Biochemist: The target is phenylacetic acid degradation b, from a candidate division KSB1 bacterium, possibly just one domain of it. The binder is a nanobody, and both chains are numbered sequentially.

Target: MATQQIYEVFARKTHEEALVHVGSVNAPNDELAKVYAWTAYDEETWVEMCVVCRREIIPVLNPVEKPIWGN

Starting nanobody: DVQLVESGGGLVNPGGSLRLSCAASGRTFSIHAIGWFRQAPGKEREFVVAIKLRRSPDDAVSLEGRFTISRDNAKNTVYLQINSLRPEDTAVYYCASLTVSLDEATGVLVVILYWGQGTLVTVSS

Folding the sequences together gives this model.
Amino acid sequence: MATQQIYEVFARKTHEEALVHVGSVNAPNDELAKVYAWTAYDEETWVEMCVVCRREIIPVLNPVEKPIWGN
Amino acid sequence: DVQLVESGGGLVNPGGSLRLSCAASGRTFSIHAIGWFRQAPGKEREFVVAIKLRRSPDDAVSLEGRFTISRDNAKNTVYLQINSLRPEDTAVYYCASLTVSLDEATGVLVVILYWGQGTLVTVSS
């Protein structure tokens, strides 16, 4: 079994809407990620759905990296 | 547990058609989708077609229009129709059940696959 990777799933319900993040799935590769996302995000009828491996997403702003403990 | 038994494989001529069957038994109520995959010699297993079991009307996705999928709920059976067969379609065809689960440690959804034993399709060259 190939190593599992996290894929982020984007979809929209109508052609007039933008793609929005609907959730994530674990999958071992791109082909299965498409199948898994299609299977898992089943509450709506989607007109478009796509996935991106989380490793391919380039962060622009990161969470605060220093822990700041206040009393 | 889910058990899947494929049938219908065999030798066919190019341009022909073949219908594969996948009979499901066991804990079938938890299955979100059933799909077909194939593995040619020396290649990785690849997705062919799937159908959702929990949607009405049936919702399906396929690699190409030559592959169609249908279900007979009374028999707990899913069918793959392969048309316009080519030598490149020679492979072992596997039925798989797909069940969605939550990975509690990460909060990310995972899909659990249960595989059948496979049925060989050979298209003469």
């Amino acid at each position: 079994m190939a190593t599992q990777q996290i894929y982020e799933v984007f979809a929209r319900k109508t052609h007039e809407e933008a793609l929005v993040h609907v959730g994530s799935v674990n999958a071992p590769n791109d082909e299965l990620a498409k199948v898994y996302a299609w299977t898992a995000y089943d509450e709506e009828t989607w007109v478009e759905m796509c996935v991106v491996c989380r490793r391919e997403i380039i962060p622009v702003l990161n969470p605060v990296e220093k822990p700041i403990w206040g009393n | 547990d889910v058990q899947l038994v494929e049938s219908g494989g065999g030798l066919v001529n190019p341009g022909g058609s073949l219908r594969l069957s996948c009979a499901a038994s066991g804990r079938t109520f938890s299955i979100h989708a059933i799909g077909w995959f194939r593995q040619a010699p020396g290649k990785e297993r690849e997705f062919v077609v799937a159908i959702k079991l929990r949607r009405s009307p049936d919702d399906a996705v396929s690699l190409e229009g030559r592959f169609t999928i249908s279900r007979d709920n009374a028999k707990n059976t899913v069918y793959l129709q392969i048309n316009s067969l080519r030598p490149e379609d020679t492979a072992v065809y596997y039925c798989a059940s797909l069940t969605v689960s939550l990975d509690e440690a990460t909060g990310v959804l995972v899909v659990i696959l249960y595989w059948g034993q496979g049925t060989l399709v050979t298209v003469s060259s």

Where is the site?

Structural biologist: It spans a helix carrying target L32, V35, Y36, W38, T39 and A40, an acidic loop from Y41 to T45, and strand residues I6 and S24 to N26. The binder's framework meets the helix, CDR2 reaches W38 and the loop, and CDR3 lies against helix and strand. All structures and outcomes here are computed predictions, untested by experiment.

Biochemist: The starting nanobody is the current lead. With binder mutations A33G and I51L, is it predicted to hold the target as well?

Structural biologist: No, less well. Both positions only graze the helix. G33, lacking a methyl, loses its slight touch on target W38, which also trades contact with binder A50 for D59. Such small changes don't clearly explain the decline.

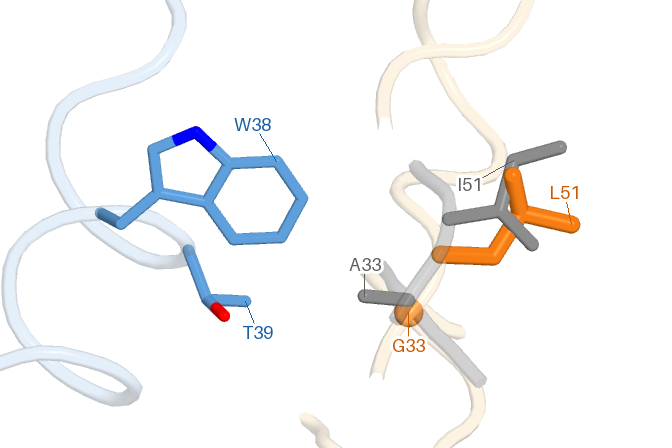
A33G and I51L near target W38 and T39, with old side chains gray, new ones orange and target residues blue. Dashes in these pictures mark polar contacts in a single prediction; the text counts only contacts that most of the models share.

Biochemist: Is the candidate with R55Q and L98Q a predicted downgrade?

Structural biologist: Yes. In CDR2, Q55 hydrogen-bonds to the acidic loop's backbone but lacks arginine's salt bridge to target D42 and bond to T45. In CDR3, Q98 bonds to target T39 but gives up leucine's contact with Y36. The new bonds may not repay the lost charge and nonpolar contact.

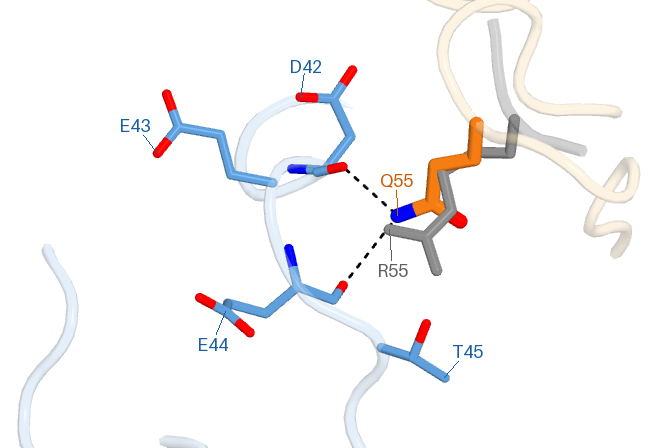
R55Q beside target D42, E43, E44 and T45.

Biochemist: T106R with V111T in CDR3: does it come out better, worse or tied?

Structural biologist: Worse, in the prediction. Residue 106 only skims target N26 either way. V111 rests against target Y36, whereas the similarly shaped but polar threonine finds no lasting contact, and binder V108 slips off the strand. I suspect Y36 prefers a nonpolar neighbour.

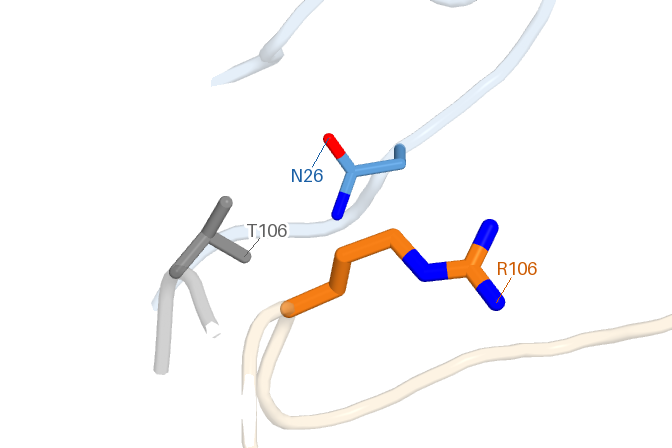
T106R near target N26.

Biochemist: Does V100T with T106Y keep the modelled grip?

Structural biologist: No, it loosens. Swapping a methyl for a hydroxyl at binder 100 keeps contact with target A40 but loses T39. Y106, despite its size, finds no stable partner, so neither mutation seems to offer much in return.

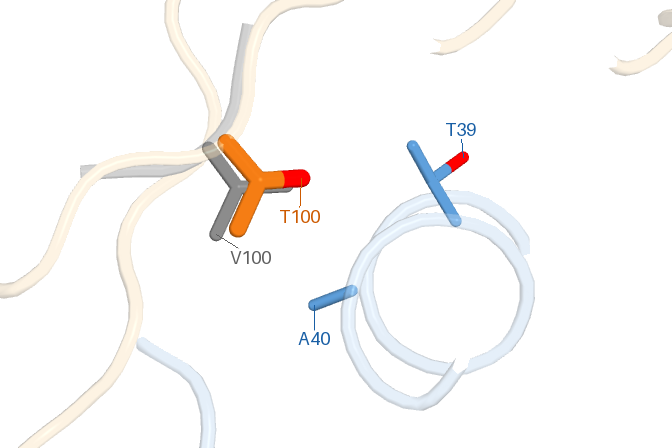
V100T beside target T39 and A40.

Biochemist: Should we expect A33L with A50V to be a step down?

Structural biologist: Yes, a large one, and the model cannot place this binder reliably. In the current lead, both alanines face the helix near target W38. Larger side chains might crowd it, but there are no trustworthy contacts to confirm that.

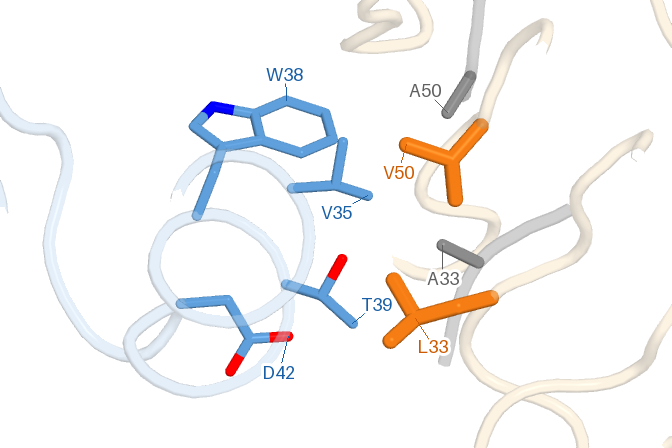
A33L and A50V with target V35, W38, T39 and D42.

Biochemist: How would you label the prediction for P57T with L109R?

Structural biologist: Better, so this becomes the current lead. Binder 57 stays clear of the target. R109 keeps leucine's backbone pairing with target N26 and contact with Y41, adding backbone pairing with S24, a hydrogen bond to the A40 backbone and a salt bridge to E43. Arginine plausibly suits this spot because its long stem covers nonpolar surface while its tip reaches the acid, though P57T may contribute indirectly.

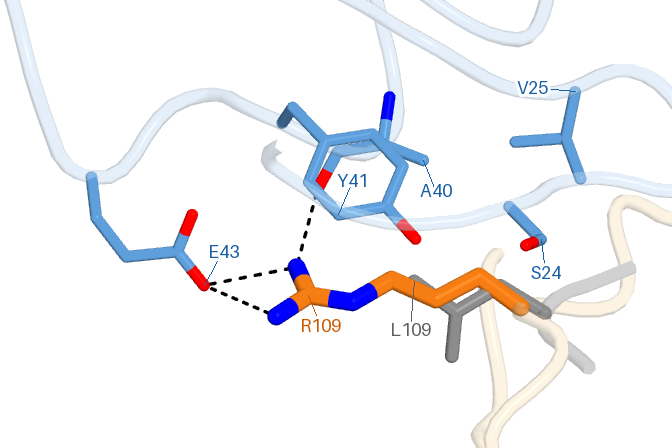
L109R among target S24, V25, A40, Y41 and E43.

Biochemist: Is the predicted hold as good with R109L and V110N?

Structural biologist: Yes, about the same, and the current lead stays. L109 keeps the strand pairing but loses the E43 bridge and A40 hydrogen bond. N110 bonds to target N26, which valine only brushed, perhaps compensating.

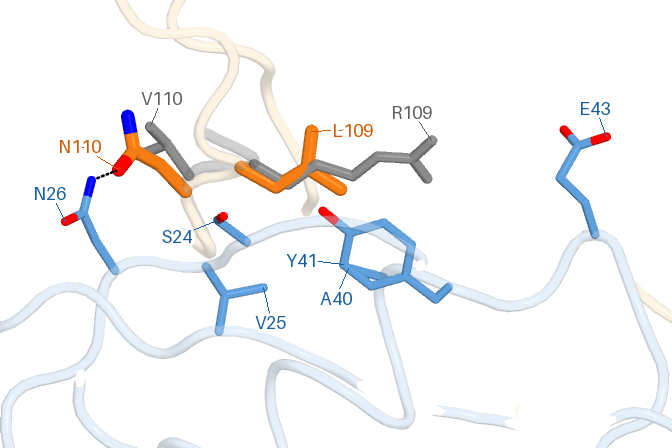
R109L and V110N with target S24 to N26, A40, Y41 and E43.

Biochemist: Would R55K with V111I count as a computed downgrade?

Structural biologist: No, a sideways move, and it isn't kept. K55 retains the positive charge and the bond to target D42's backbone, though not the one to T45. I111 still meets target Y36. Both mutations preserve the side chain's character, which probably explains the tolerance.

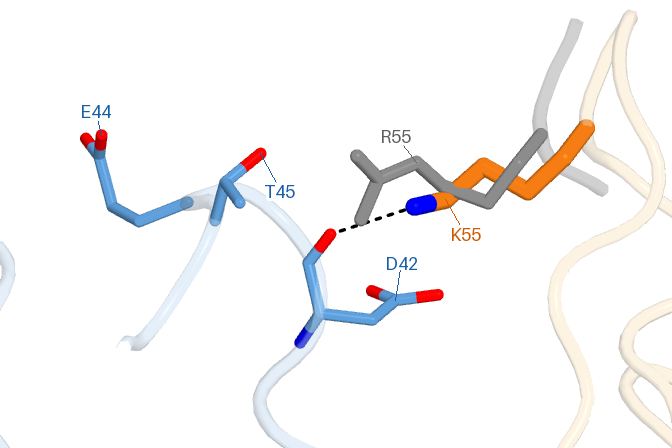
R55K beside target D42, E44 and T45.

Biochemist: Better, worse or tied for I51A with L113F?

Structural biologist: Far worse, by prediction. F113 in CDR3 still meets target Y36, and binder 51 still only grazes W38. But binder F37, A50 and L98 lose contacts with V35, W38 and Y36, respectively. The ring may displace the helix, or the smaller alanine may undermine CDR2's support.

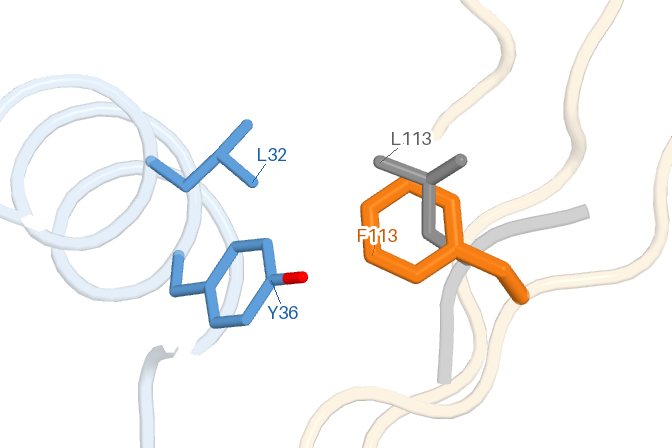
L113F near target L32 and Y36.

Biochemist: Is H32R with V108A expected to hold on as well?

Structural biologist: Yes, and even better, making it the current lead. In CDR1, histidine hardly reached target T39, while R32 forms a salt bridge with D42. In CDR3, A108 keeps target S24 and V25 but releases I6 and N26, which binder T106 and D103 take up. Added charge pairing and a closer strand fit could both help.

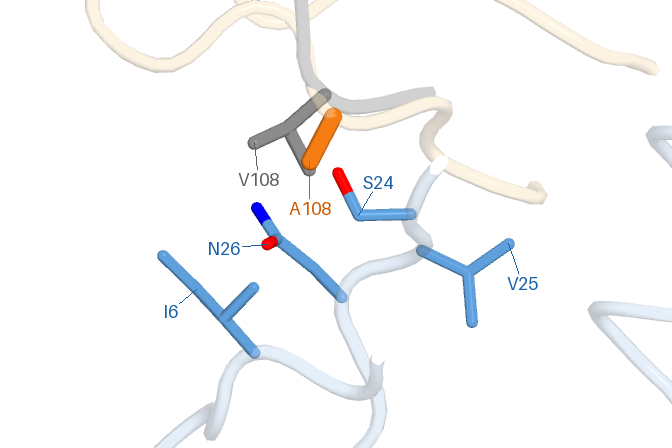
V108A against target I6, S24, V25 and N26.

Biochemist: Do the predictions make A33N with L98I a downgrade?

Structural biologist: Yes, a steep one. N33 now presses on target T39, and I98 meets it as leucine did. Binder R54 gains bonds to the acidic loop, but R32 and R55 lose theirs to D42, and A50 leaves W38. Altered shapes around T39 may shift the binder's seating.

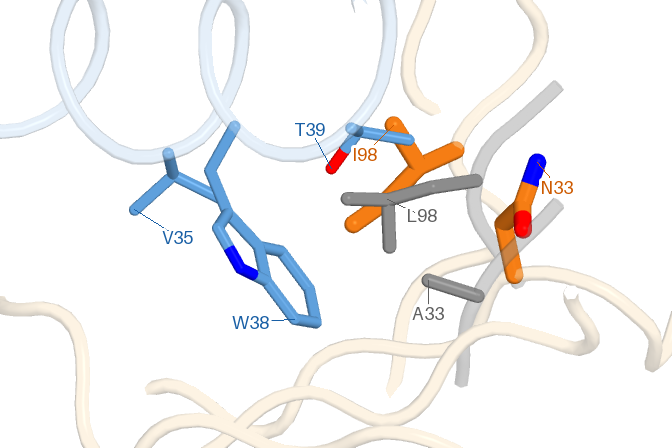
L98I and A33N near target V35, W38 and T39.

Biochemist: Where does the model place R32Y with A33Y?

Structural biologist: In a tie, so nothing is carried forward. Y32 loses the bridge to target D42, but Y33 lies against T39 and hydrogen-bonds to D42, while binder K52 and R55 form salt bridges there. So position 33 can accept a large residue, and D42 can apparently change partners.

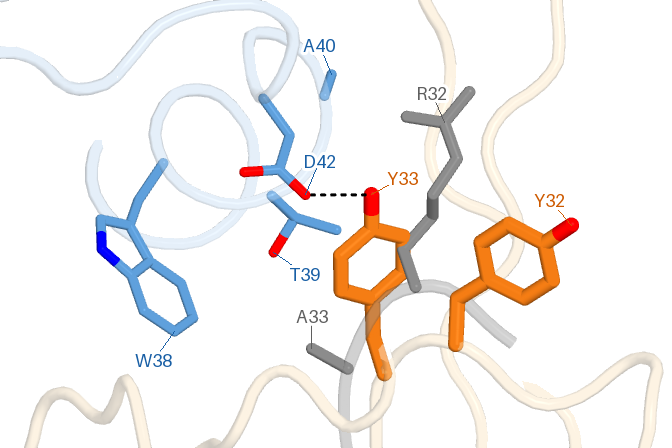
A33Y and R32Y with target W38, T39, A40 and D42.

Biochemist: Does the modelled hold survive K52N with R109L?

Structural biologist: It weakens. N52 in CDR2 still touches target W38, but exchanges lysine's bond to that backbone for one to D42. L109 again forfeits the E43 bridge and A40 bond. Removing positive charges near an acidic loop is a plausible cost.

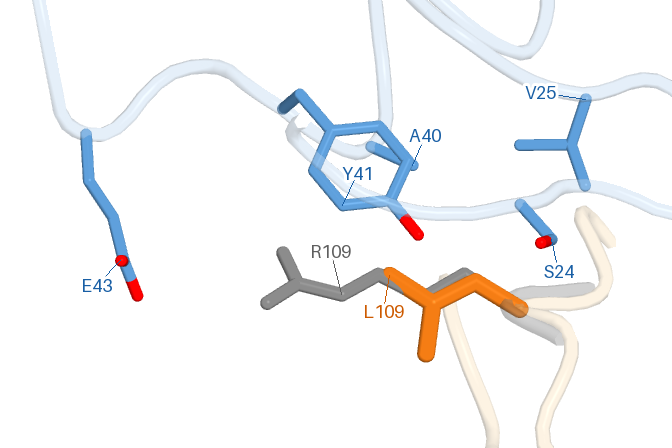
R109L with target S24, V25, A40, Y41 and E43.

Biochemist: And is R109L with L113Y a predicted step backward?

Structural biologist: Yes. Y113 keeps contact with target Y36 and adds a hydrogen bond to it, while L109 lacks arginine's polar contacts. Unlike N110 earlier, the tyrosine may fail to offset that loss, or its bulk may carry its own cost.

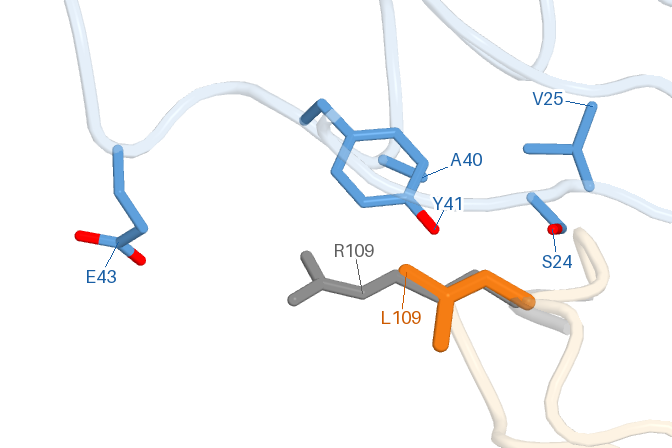
R109L beside target S24, V25, A40, Y41 and E43.

Biochemist: Which label does the model give A108T with V111Q?

Structural biologist: Worse, by a wide margin. T108 only skims the strand where alanine sat snugly, and binder R109 loses its backbone pairing with target S24 and N26. Q111 gives up valine's firm contact with Y36 and T39. As with threonine there, polarity seems unwelcome, though either mutation could unseat CDR3.

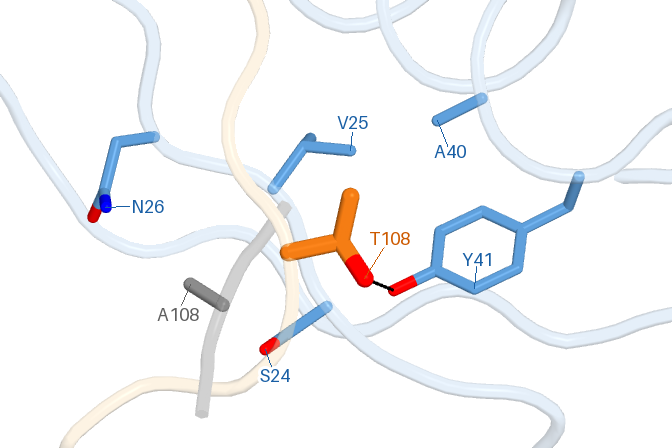
A108T near target S24 to N26, A40 and Y41.

Biochemist: With A50Q and R109V, is the computed grip as good?

Structural biologist: No, it is much weaker. Q50 stays against target W38 and adds a hydrogen bond to T39. V109 keeps the strand pairing but loses the E43 bridge and A40 bond, and binder V100 leaves A40. Both candidates enlarging position 50 fare badly, hinting at limited room, although each carries another mutation.

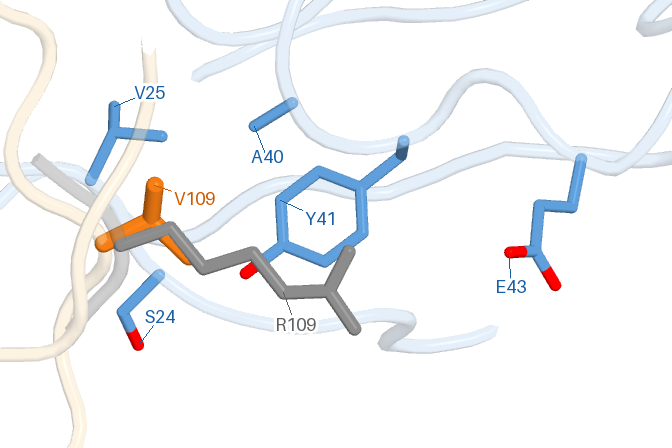
R109V among target S24, V25, A40, Y41 and E43.

Biochemist: Is I31V with D58F likely to be a downgrade?

Structural biologist: No, a predicted upgrade, and it becomes the current lead. Neither V31 in CDR1 nor F58 in CDR2 makes lasting target contact, just like their predecessors. Neighbouring binder D59 gains a hydrogen bond to target W38, so the benefit may be indirect, through loop shape.

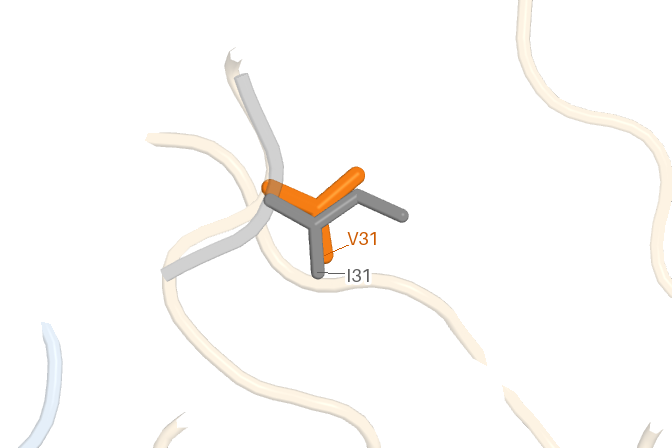
I31V, with no target residue close enough to be drawn.

Biochemist: What is the predicted verdict on K52N with L98M?

Structural biologist: A tie, leaving the current lead in place. N52 touches target W38 without lysine's backbone bond, and flexible M98 moves from T39 to V35. Binder F58 reaches target K34 and V35, D59 leaves W38, and R54 replaces R55 at D42's backbone. The gains and losses seem to balance.

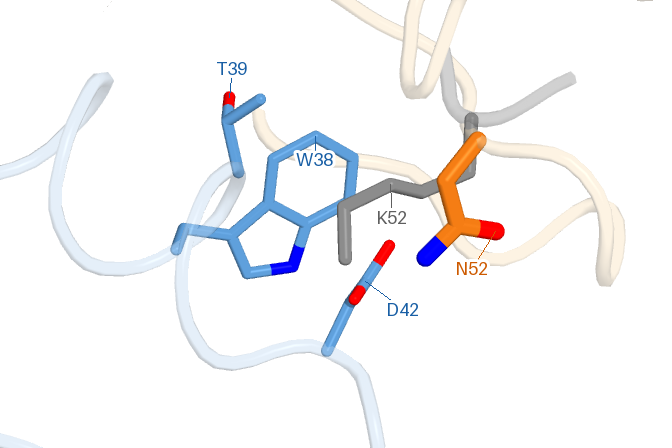
K52N near target W38, T39 and D42.

Biochemist: Which design is best overall?

Structural biologist: The one carrying P57T, L109R, H32R, V108A, I31V and D58F. It is predicted to be far better than the start, with moderate confidence in its interface.

Final nanobody: DVQLVESGGGLVNPGGSLRLSCAASGRTFSVRAIGWFRQAPGKEREFVVAIKLRRSTFDAVSLEGRFTISRDNAKNTVYLQINSLRPEDTAVYYCASLTVSLDEATGARVVILYWGQGTLVTVSS

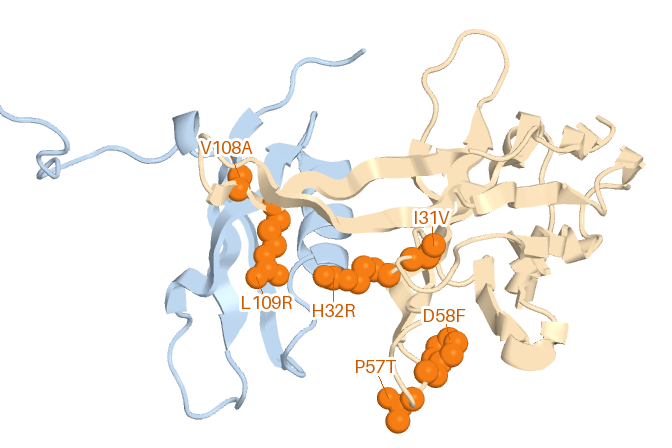
The final complex, with the target pale blue, the binder pale orange and side chains that differ from the start as orange spheres.

Biochemist: So what does this target want from a binder?

Structural biologist: The predictions favor nonpolar cover for the helix: binder F37 and F47 at target L32 and V35, A50 and V61 at W38, and aliphatic residues at 98, 100, 111 and 113 along Y36, T39 and A40. Binder K52 and D59 add hydrogen bonds to W38. Toward the acidic loop they favor positive side chains, with R32 and R55 at D42 and R109 at E43, though other polar contacts can sometimes substitute. Along the strand they favor a small residue at 108, backbone pairing through 109, and D103 bonding to N26.

They lean against enlarging 50, aromatic rings at 113, polar residues at 98, 100 or 111, and isoleucine at 98. Because mutations come in pairs, each preference is an inference, and an extra hydrogen bond alone is no assurance of a better prediction.